Interviewer: The target is a DUF1797 family protein from Limosilactobacillus: MKESELLVIIRRLIAMQNNDSRDRQKRTFKKFGIPLCDVTYIHSREEFIFVRYRPYERFRFDDIDLVAIEVFNCLYDLENTF

The starting binder is an antibody Fv: VH: QVQLQESGPGLVKPSETLSLTCTVSGFSVSSGVWHWVRQAPGKGLEWLGVIYHRGRTYYNTPFTSRLTISVDTSKNQFSLKLSSVTAADTAVYYCARSSEFAFAHWGQGTLVTVSS VL: EIVLTQSPDFQSVTPKEKVTITCRASQSPNTVDHWYQQKPDQSPKLLIKHASELESGIPSRFSGSGSGTDFTLTINSLEAEDAATYYCQQMGVSSSTFGQGTKLEIK

Here is the predicted structure of the unmutated complex.
């Protein structure tokens, strides 16, 4: 059974939080080979930085759920669907 | 140590608006994901809706025309308004915060009775 | 619309026995799955998140499994304090649904 796309996103973000080998952990999210956003976790500040590429937007989040929502929307275009 | 506490009138007349506030301690309301859930006496849990930091709300389908969830950052609170209530809206109302999309933090719940 | 159906609705169980509660979704949604315990006059308490991850502070006799439309909560050696109502939940970006609940009583 294929895991839910939301769970996959959550697991990737948790993995960034758990990998403290460097202060900053960065992950780029793609759809059909096209980069759409990236997320950076900063261990020293315990915060995420989310960057959407089209249109360009940048947000800081303390809460993993907010980051997951932005990544999910970016990959699945929920805000633009009828 | 996130703590949530519901407050509001325990009795509301039919056709009026039920209004509840959840006060958040130990965490900024502007940085979280906030839910309302209710439970009619002797019944199961019913999810009502969520508000995200960008002010985006999603409501359970039966409530889309009657429910408003909002945030007041100056008071570190979020709120629920449910219009045109009937006896069917009598329930214990809980506020909750999700983390990793799970509800790990709940308020104590407050009973709201809809009665003439 | 997604409906979560739990089985059984009610069960009376002998201490130290194994209990299994199932949750079936009407559709295979793009959600994550959780289990909650609720005792009378108390708020629900998160037991299992993401189908199988035990929440901090929850005894190891509780476990969860499953994916897609079928999820299971198992209590491997029931204790008297486990008498409660149990709910499954599916939580997505824009929606959530709870099962109707399973009440466990101790014989």

Where do they meet?

Designer: On a mostly helical surface, where the target's hydrophobic Leu6, Ile10, Leu66 and Ile69 lie beside acidic Asp63, Asp65 and Glu70. Binder residues carry HC or LC, for heavy or light chain, and are numbered sequentially along each. Every structure and binding effect here is computed, not measured.

Interviewer: Call the best design so far the parent. Tell me whether LC Met91Glu affects binding.

Designer: It seems to: predicted binding weakens sharply. LC Met91, in CDR-L3, only grazes target Leu6, yet the variant has no reliable placement. A charge may be costly so near that hydrophobic patch.

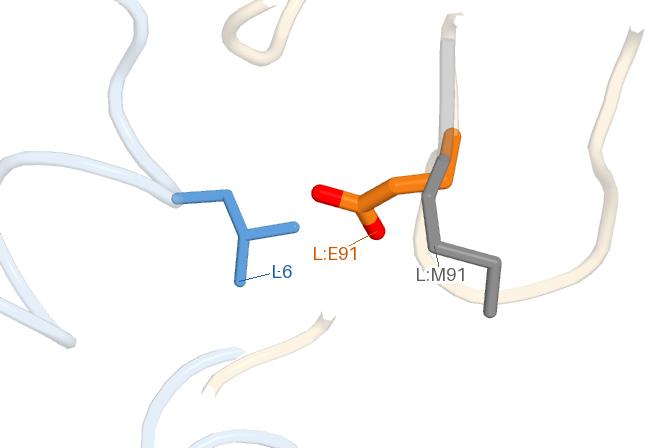
LC Met91Glu overlaid on the parent's pose near Leu6, with the old side chain gray, the new one orange and the target residue blue. The close-ups each come from a single predicted structure, whose polar contacts are dashed; the text goes by what most predictions agree on, which may be fewer bonds.

Interviewer: Is the HC Glu100Trp variant a stronger or weaker binder than the parent?

Designer: Weaker, by prediction. In CDR-H3, HC Glu100 rests against Ile14 and makes a backbone hydrogen bond to Asp65. Tryptophan keeps both and adds Ile10, Gln17 and Ile64, so the contacts don't explain the loss.

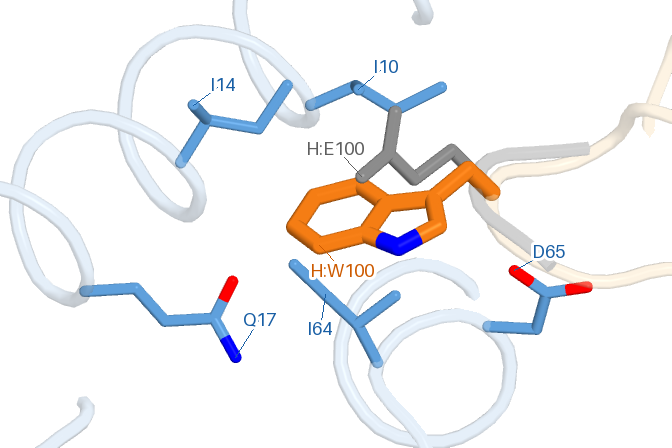
HC Glu100Trp among target Ile10, Ile14, Gln17, Ile64 and Asp65.

Interviewer: Is a variant combining HC His53Met, HC Glu100Asn, LC Gly92Met and LC Val93Asp tighter or looser?

Designer: Far looser in the model, with no dependable pose. In the parent, HC His53 lies against Phe61 and Leu66, LC Gly92 brushes Leu6, and LC Val93 covers Leu6, Ile69 and Phe72. Aspartate plausibly suits that last, oily patch badly, but any of the four could contribute.

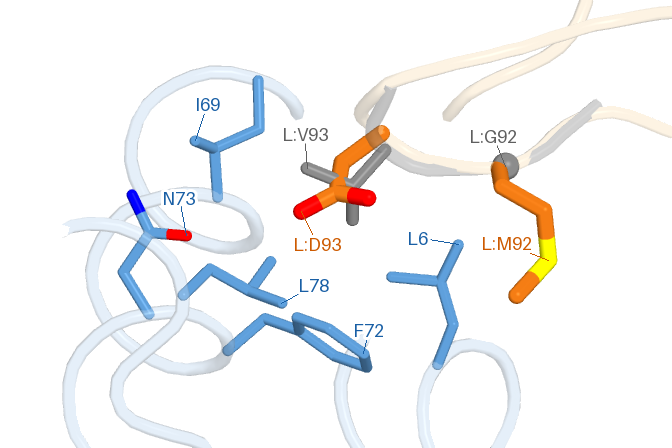
LC Val93Asp and LC Gly92Met overlaid on the parent's pose near target Leu6, Ile69 and Phe72.

Interviewer: Does HC Phe101Arg affect binding?

Designer: It seems to: computed binding falls steeply. This CDR-H3 phenylalanine nestles among Leu6, Ile10, Asp65, Ala68 and Ile69, its backbone bonding to Asp65. With arginine no convincing complex emerges, probably because burying a charge in a largely nonpolar pocket is expensive.

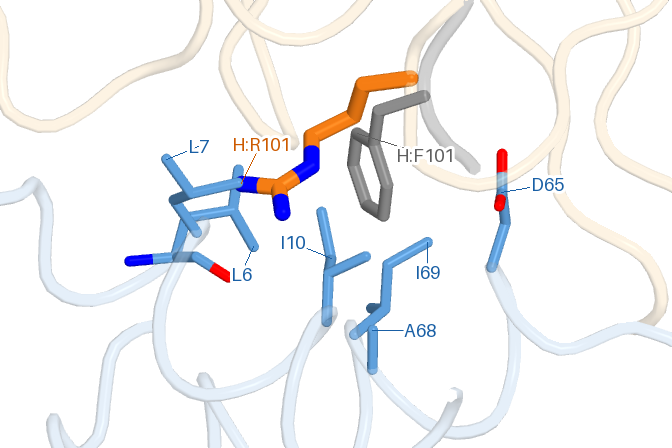
HC Phe101Arg overlaid on the parent's pose among target Leu6, Ile10, Asp65, Ala68 and Ile69.

Interviewer: Is HC Arg54Asn stronger or weaker than the parent?

Designer: Neither; it is predicted to be about on par. The CDR-H2 arginine leans on Phe59 and forms a salt bridge with Glu70, while asparagine holds no lasting contact. The bridge may be worth little, as is common where water competes. The parent stays.

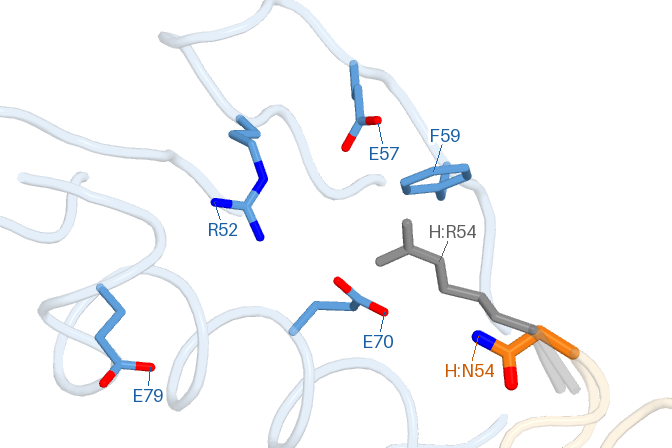
HC Arg54Asn near target Glu57, Phe59 and Glu70.

Interviewer: Take HC Ser31Ala, HC Tyr52Asn, HC Arg54Phe and LC Val93Tyr together. Tighter or looser?

Designer: Much looser, the prediction says, and its placement is uncertain. HC Ser31 only skims the target, but HC Tyr52 covers Leu66 and Ile69. Losing that ring could hurt, as could crowding the patch under LC Val93; this variant can't separate the causes.

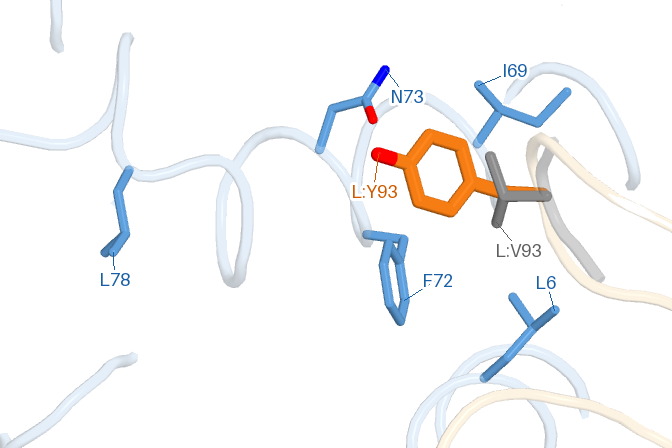
LC Val93Tyr near target Leu6, Ile69 and Phe72.

Interviewer: Tell me whether combining HC Tyr52Trp, HC Arg54Asn, HC Glu100Arg and HC Phe101Arg changes binding.

Designer: It seems to: modelled binding weakens greatly, leaving no trustworthy pose. Both CDR-H3 residues that grip Asp65 through their backbones become arginine beside hydrophobic surface. HC Phe101Arg is very damaging alone and may be enough to account for this.

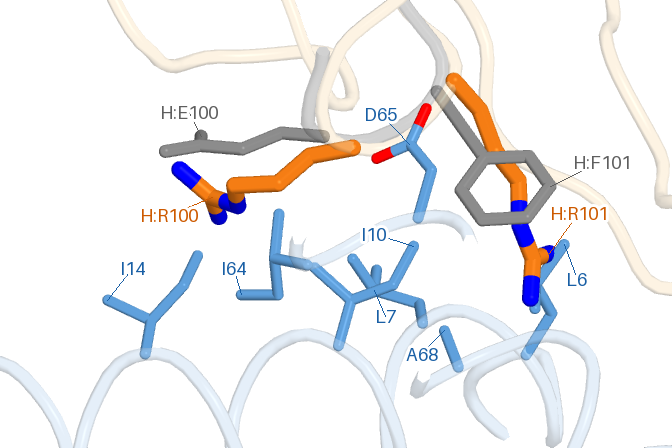
HC Phe101Arg and HC Glu100Arg overlaid on the parent's pose near target Leu6, Ile10, Ile14 and Asp65.

Interviewer: Is the HC Glu100Tyr variant stronger or weaker?

Designer: Stronger, as predicted, and it becomes the parent. Tyrosine retains the Ile14 contact and the backbone bond to Asp65, reaches Ile64 and hydrogen-bonds to Gln17. A ring with a polar tip seems to suit this spot; the bulkier tryptophan touches Gln17 without that bond.

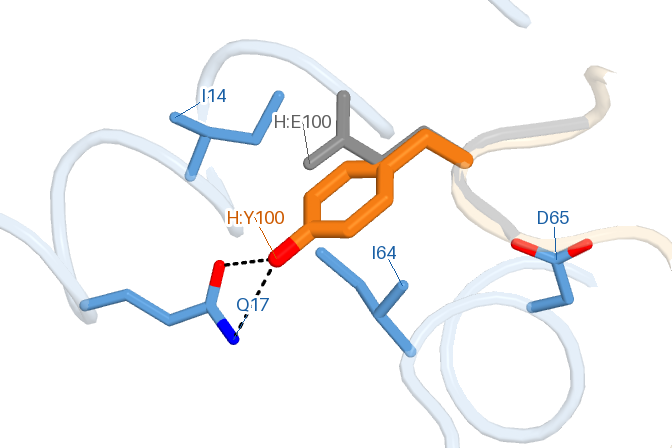
HC Glu100Tyr with target Ile14, Gln17, Ile64 and Asp65.

Interviewer: Relative to that parent, is HC Gly32Ala tighter or looser?

Designer: Tighter in the model, so it is carried forward. Both residues only graze Asp63 and Leu66, so contacts offer no explanation. Alanine, being less flexible, may steady CDR-H1.

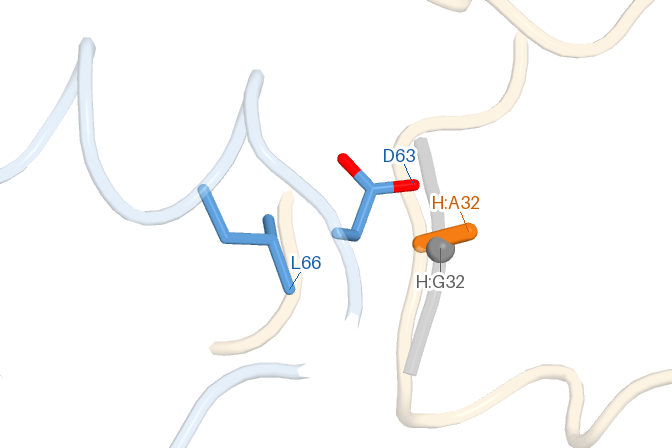
HC Gly32Ala beside target Asp63 and Leu66.

Interviewer: Do HC Arg54Gln, LC Pro29Gly, LC Thr31Val and LC Val32Leu together affect binding?

Designer: They seem to: predicted binding improves, and all four join the parent. In CDR-L1, LC Leu32 adds Leu6 to valine's Leu7 contact, LC Gly29 now brushes Ser4, and LC Val31 preserves the backbone bond to Ser4. HC Gln54 just reaches Phe59, giving up the arginine's contacts, which in the outgoing parent include salt bridges to Glu57 and Glu70 and packing with Thr81 and Phe82. Elsewhere, HC Tyr52 gains packing with Leu66 and HC Tyr100 with Gln17, while other Phe82 contacts and HC Ser99's backbone bond to Asp65 disappear. Better hydrophobic coverage may outweigh the losses, but no mutation is isolated.

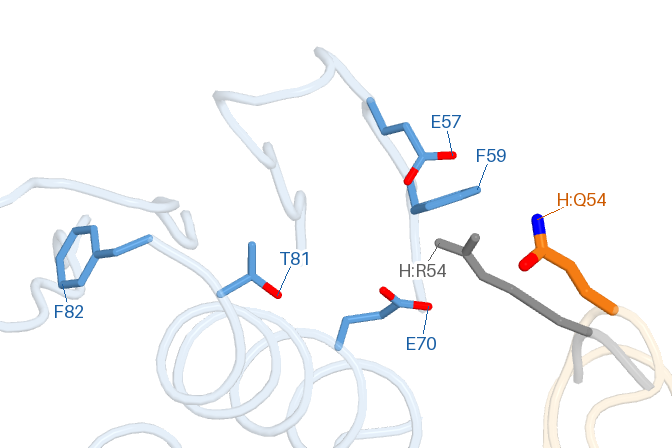
HC Arg54Gln near target Glu57, Phe59, Glu70, Thr81 and Phe82.

Interviewer: Is a variant with HC Ala32Gly, HC Gln54Arg, HC Tyr100Asp and LC Val31Thr stronger or weaker?

Designer: Far weaker, by computation. HC Asp100 keeps the backbone bond but loses tyrosine's contacts with Ile14, Gln17 and Ile64, and puts negative charge beside Asp65. HC Arg54 regains its salt bridges, though close to the target's positive Arg52, and HC Tyr52 leaves Leu66. The other two positions keep their contacts. The aspartate is a likely culprit, but the helpful HC Ala32 is gone too.

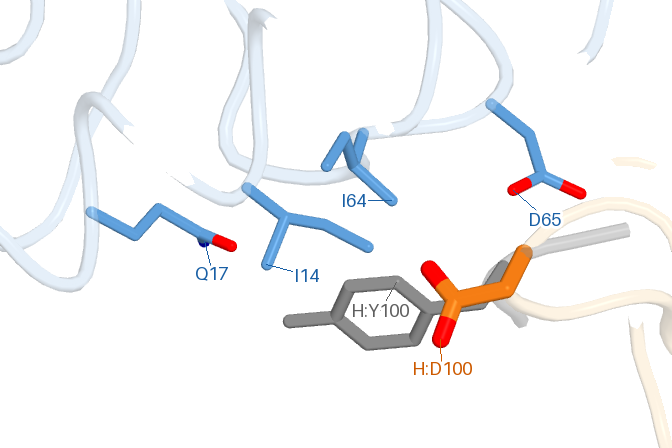
HC Tyr100Asp with target Ile14, Gln17, Ile64 and Asp65.

Interviewer: Against the parent, is HC Ser98Arg tighter or looser?

Designer: Looser, in the prediction. This CDR-H3 serine hydrogen-bonds to Asp65. Arginine makes a salt bridge instead, and HC Tyr52 picks up Phe82, but HC His53 loses Phe61 along with the packing and hydrogen bond it now has with Glu70. The long side chain may unsettle the neighboring fit.

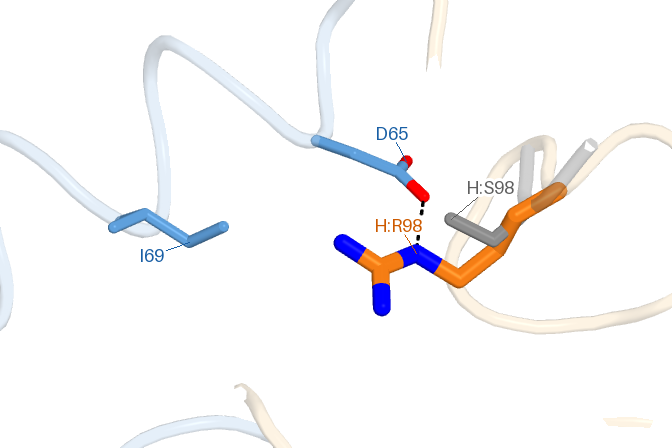
HC Ser98Arg near target Asp65 and Ile69.

Interviewer: Tell me whether HC Ser31Asn affects binding.

Designer: It doesn't appear to in the model, so the parent stands. Serine skims Asp63 and Leu66, and asparagine adds only a glancing contact with Asp62, suggesting a peripheral CDR-H1 position.

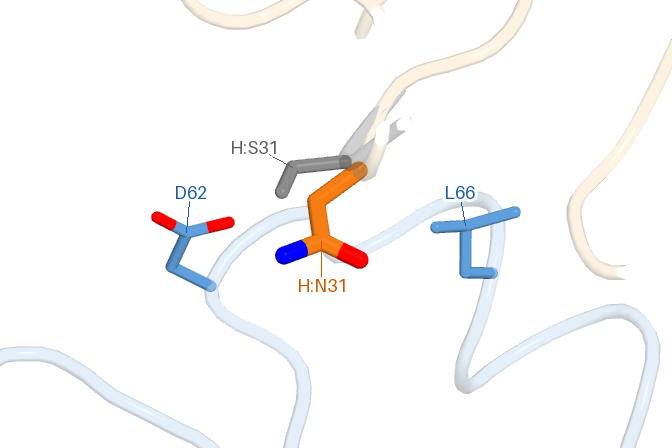
HC Ser31Asn near target Asp62 and Leu66.

Interviewer: Is HC Phe101Leu a stronger or weaker binder?

Designer: Neither; expected binding is about level, and phenylalanine stays. Leucine holds Leu6, Ile10 and Asp65, backbone bond included, and trades Ala68 for Ile69. HC Ser99 gains a bond to Asp65 and LC His50 meets Ile10, while HC Tyr52 and HC Tyr100 each lose some packing. The pocket apparently accepts a hydrophobic side chain without a ring.

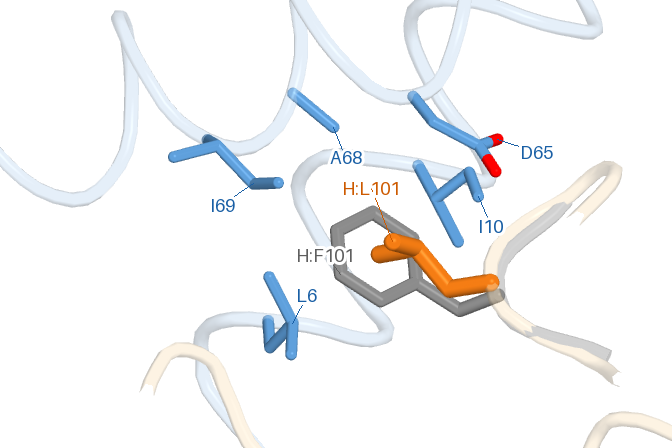
HC Phe101Leu among target Leu6, Ile10, Asp65, Ala68 and Ile69.

Interviewer: Does HC Ser98Thr bind more tightly or more loosely?

Designer: More loosely, as modelled. Threonine keeps the Asp65 hydrogen bond, but packing is lost between HC Tyr52 and Leu66, HC His53 and Glu70, and HC Tyr100 and Gln17. New hydrogen bonds from LC Asn30 and a salt bridge from LC Glu53 to Arg11 don't appear to compensate. Even an added methyl may shift the fit.

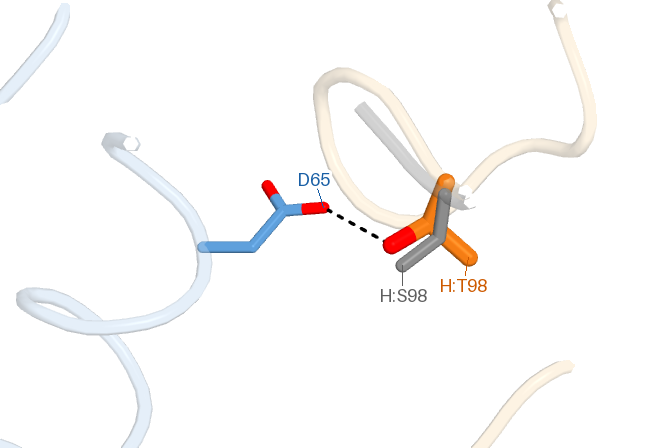
HC Ser98Thr beside target Asp65.

Interviewer: Does HC Ser98Lys change binding?

Designer: It seems to: predicted binding weakens. Lysine loses serine's hydrogen bond and merely brushes Asp63, Asp65 and Ile69, while HC His53 lets go of Glu70. All three larger replacements disturb that pairing, which suggests size matters more here than complementary charge.

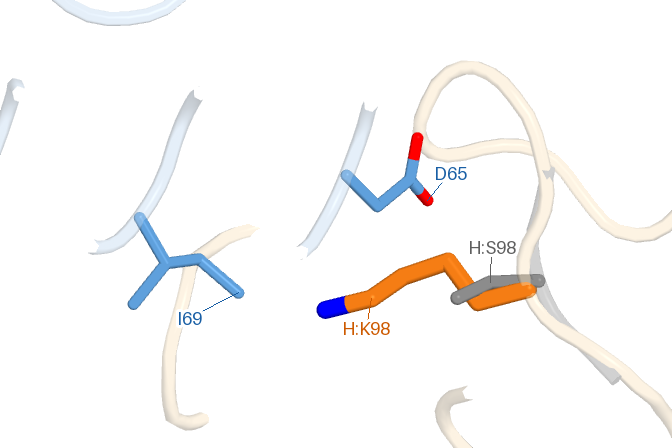
HC Ser98Lys near target Asp65 and Ile69.

Interviewer: Is the HC Tyr52Trp variant stronger or weaker than the parent?

Designer: Neither; it is computed to be comparable and isn't adopted. The CDR-H2 tyrosine lies across Leu66 and Ile69, tryptophan only against Ile69. Either aromatic seems to serve.

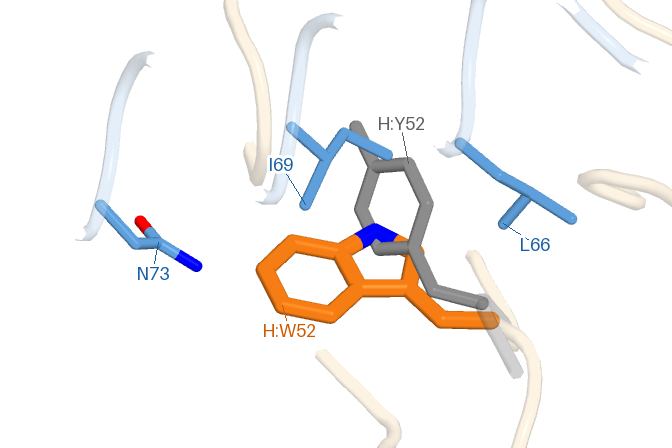
HC Tyr52Trp near target Leu66, Ile69 and Asn73.

Interviewer: Which design comes out best overall?

Designer: The one carrying HC Gly32Ala, HC Arg54Gln, HC Glu100Tyr, LC Pro29Gly, LC Thr31Val and LC Val32Leu. It is predicted to bind far better than the start, with a confidently modelled interface. Its sequence is: VH: QVQLQESGPGLVKPSETLSLTCTVSGFSVSSAVWHWVRQAPGKGLEWLGVIYHQGRTYYNTPFTSRLTISVDTSKNQFSLKLSSVTAADTAVYYCARSSYFAFAHWGQGTLVTVSS VL: EIVLTQSPDFQSVTPKEKVTITCRASQSGNVLDHWYQQKPDQSPKLLIKHASELESGIPSRFSGSGSGTDFTLTINSLEAEDAATYYCQQMGVSSSTFGQGTKLEIK

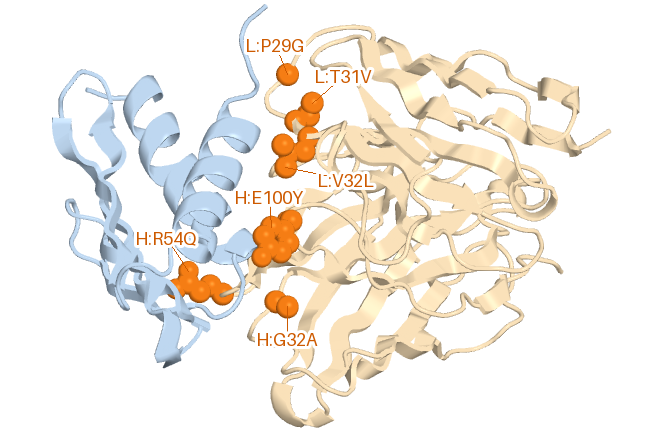
The whole final complex, with the target pale blue, the binder pale orange and the side chains that differ from the start as orange spheres.

Interviewer: What does this target want from a binder?

Designer: The predictions favor a CDR-H3 that holds Asp65 through hydrogen bonds and covers the hydrophobic surface around it. That means a small serine at HC 98, tyrosine at HC 100 to reach Ile14, Ile64 and Gln17, and phenylalanine or leucine at HC 101 against Leu6 and Ile10.

Around that core, they favor alanine at HC 32 and accept tyrosine or tryptophan at HC 52. LC Leu32 and LC Val93 extend the nonpolar cover around Leu6, HC His53 bonds to Glu70, and HC Arg97 pairs with Asp63, though their separate contributions are untested. The salt bridges from HC 54 look dispensable.

They disfavor glutamate at LC 91, arginine at HC 101, larger residues at HC 98, and tryptophan or, probably, aspartate at HC 100. On this surface, an added contact or an opposite charge is no guarantee of better predicted binding.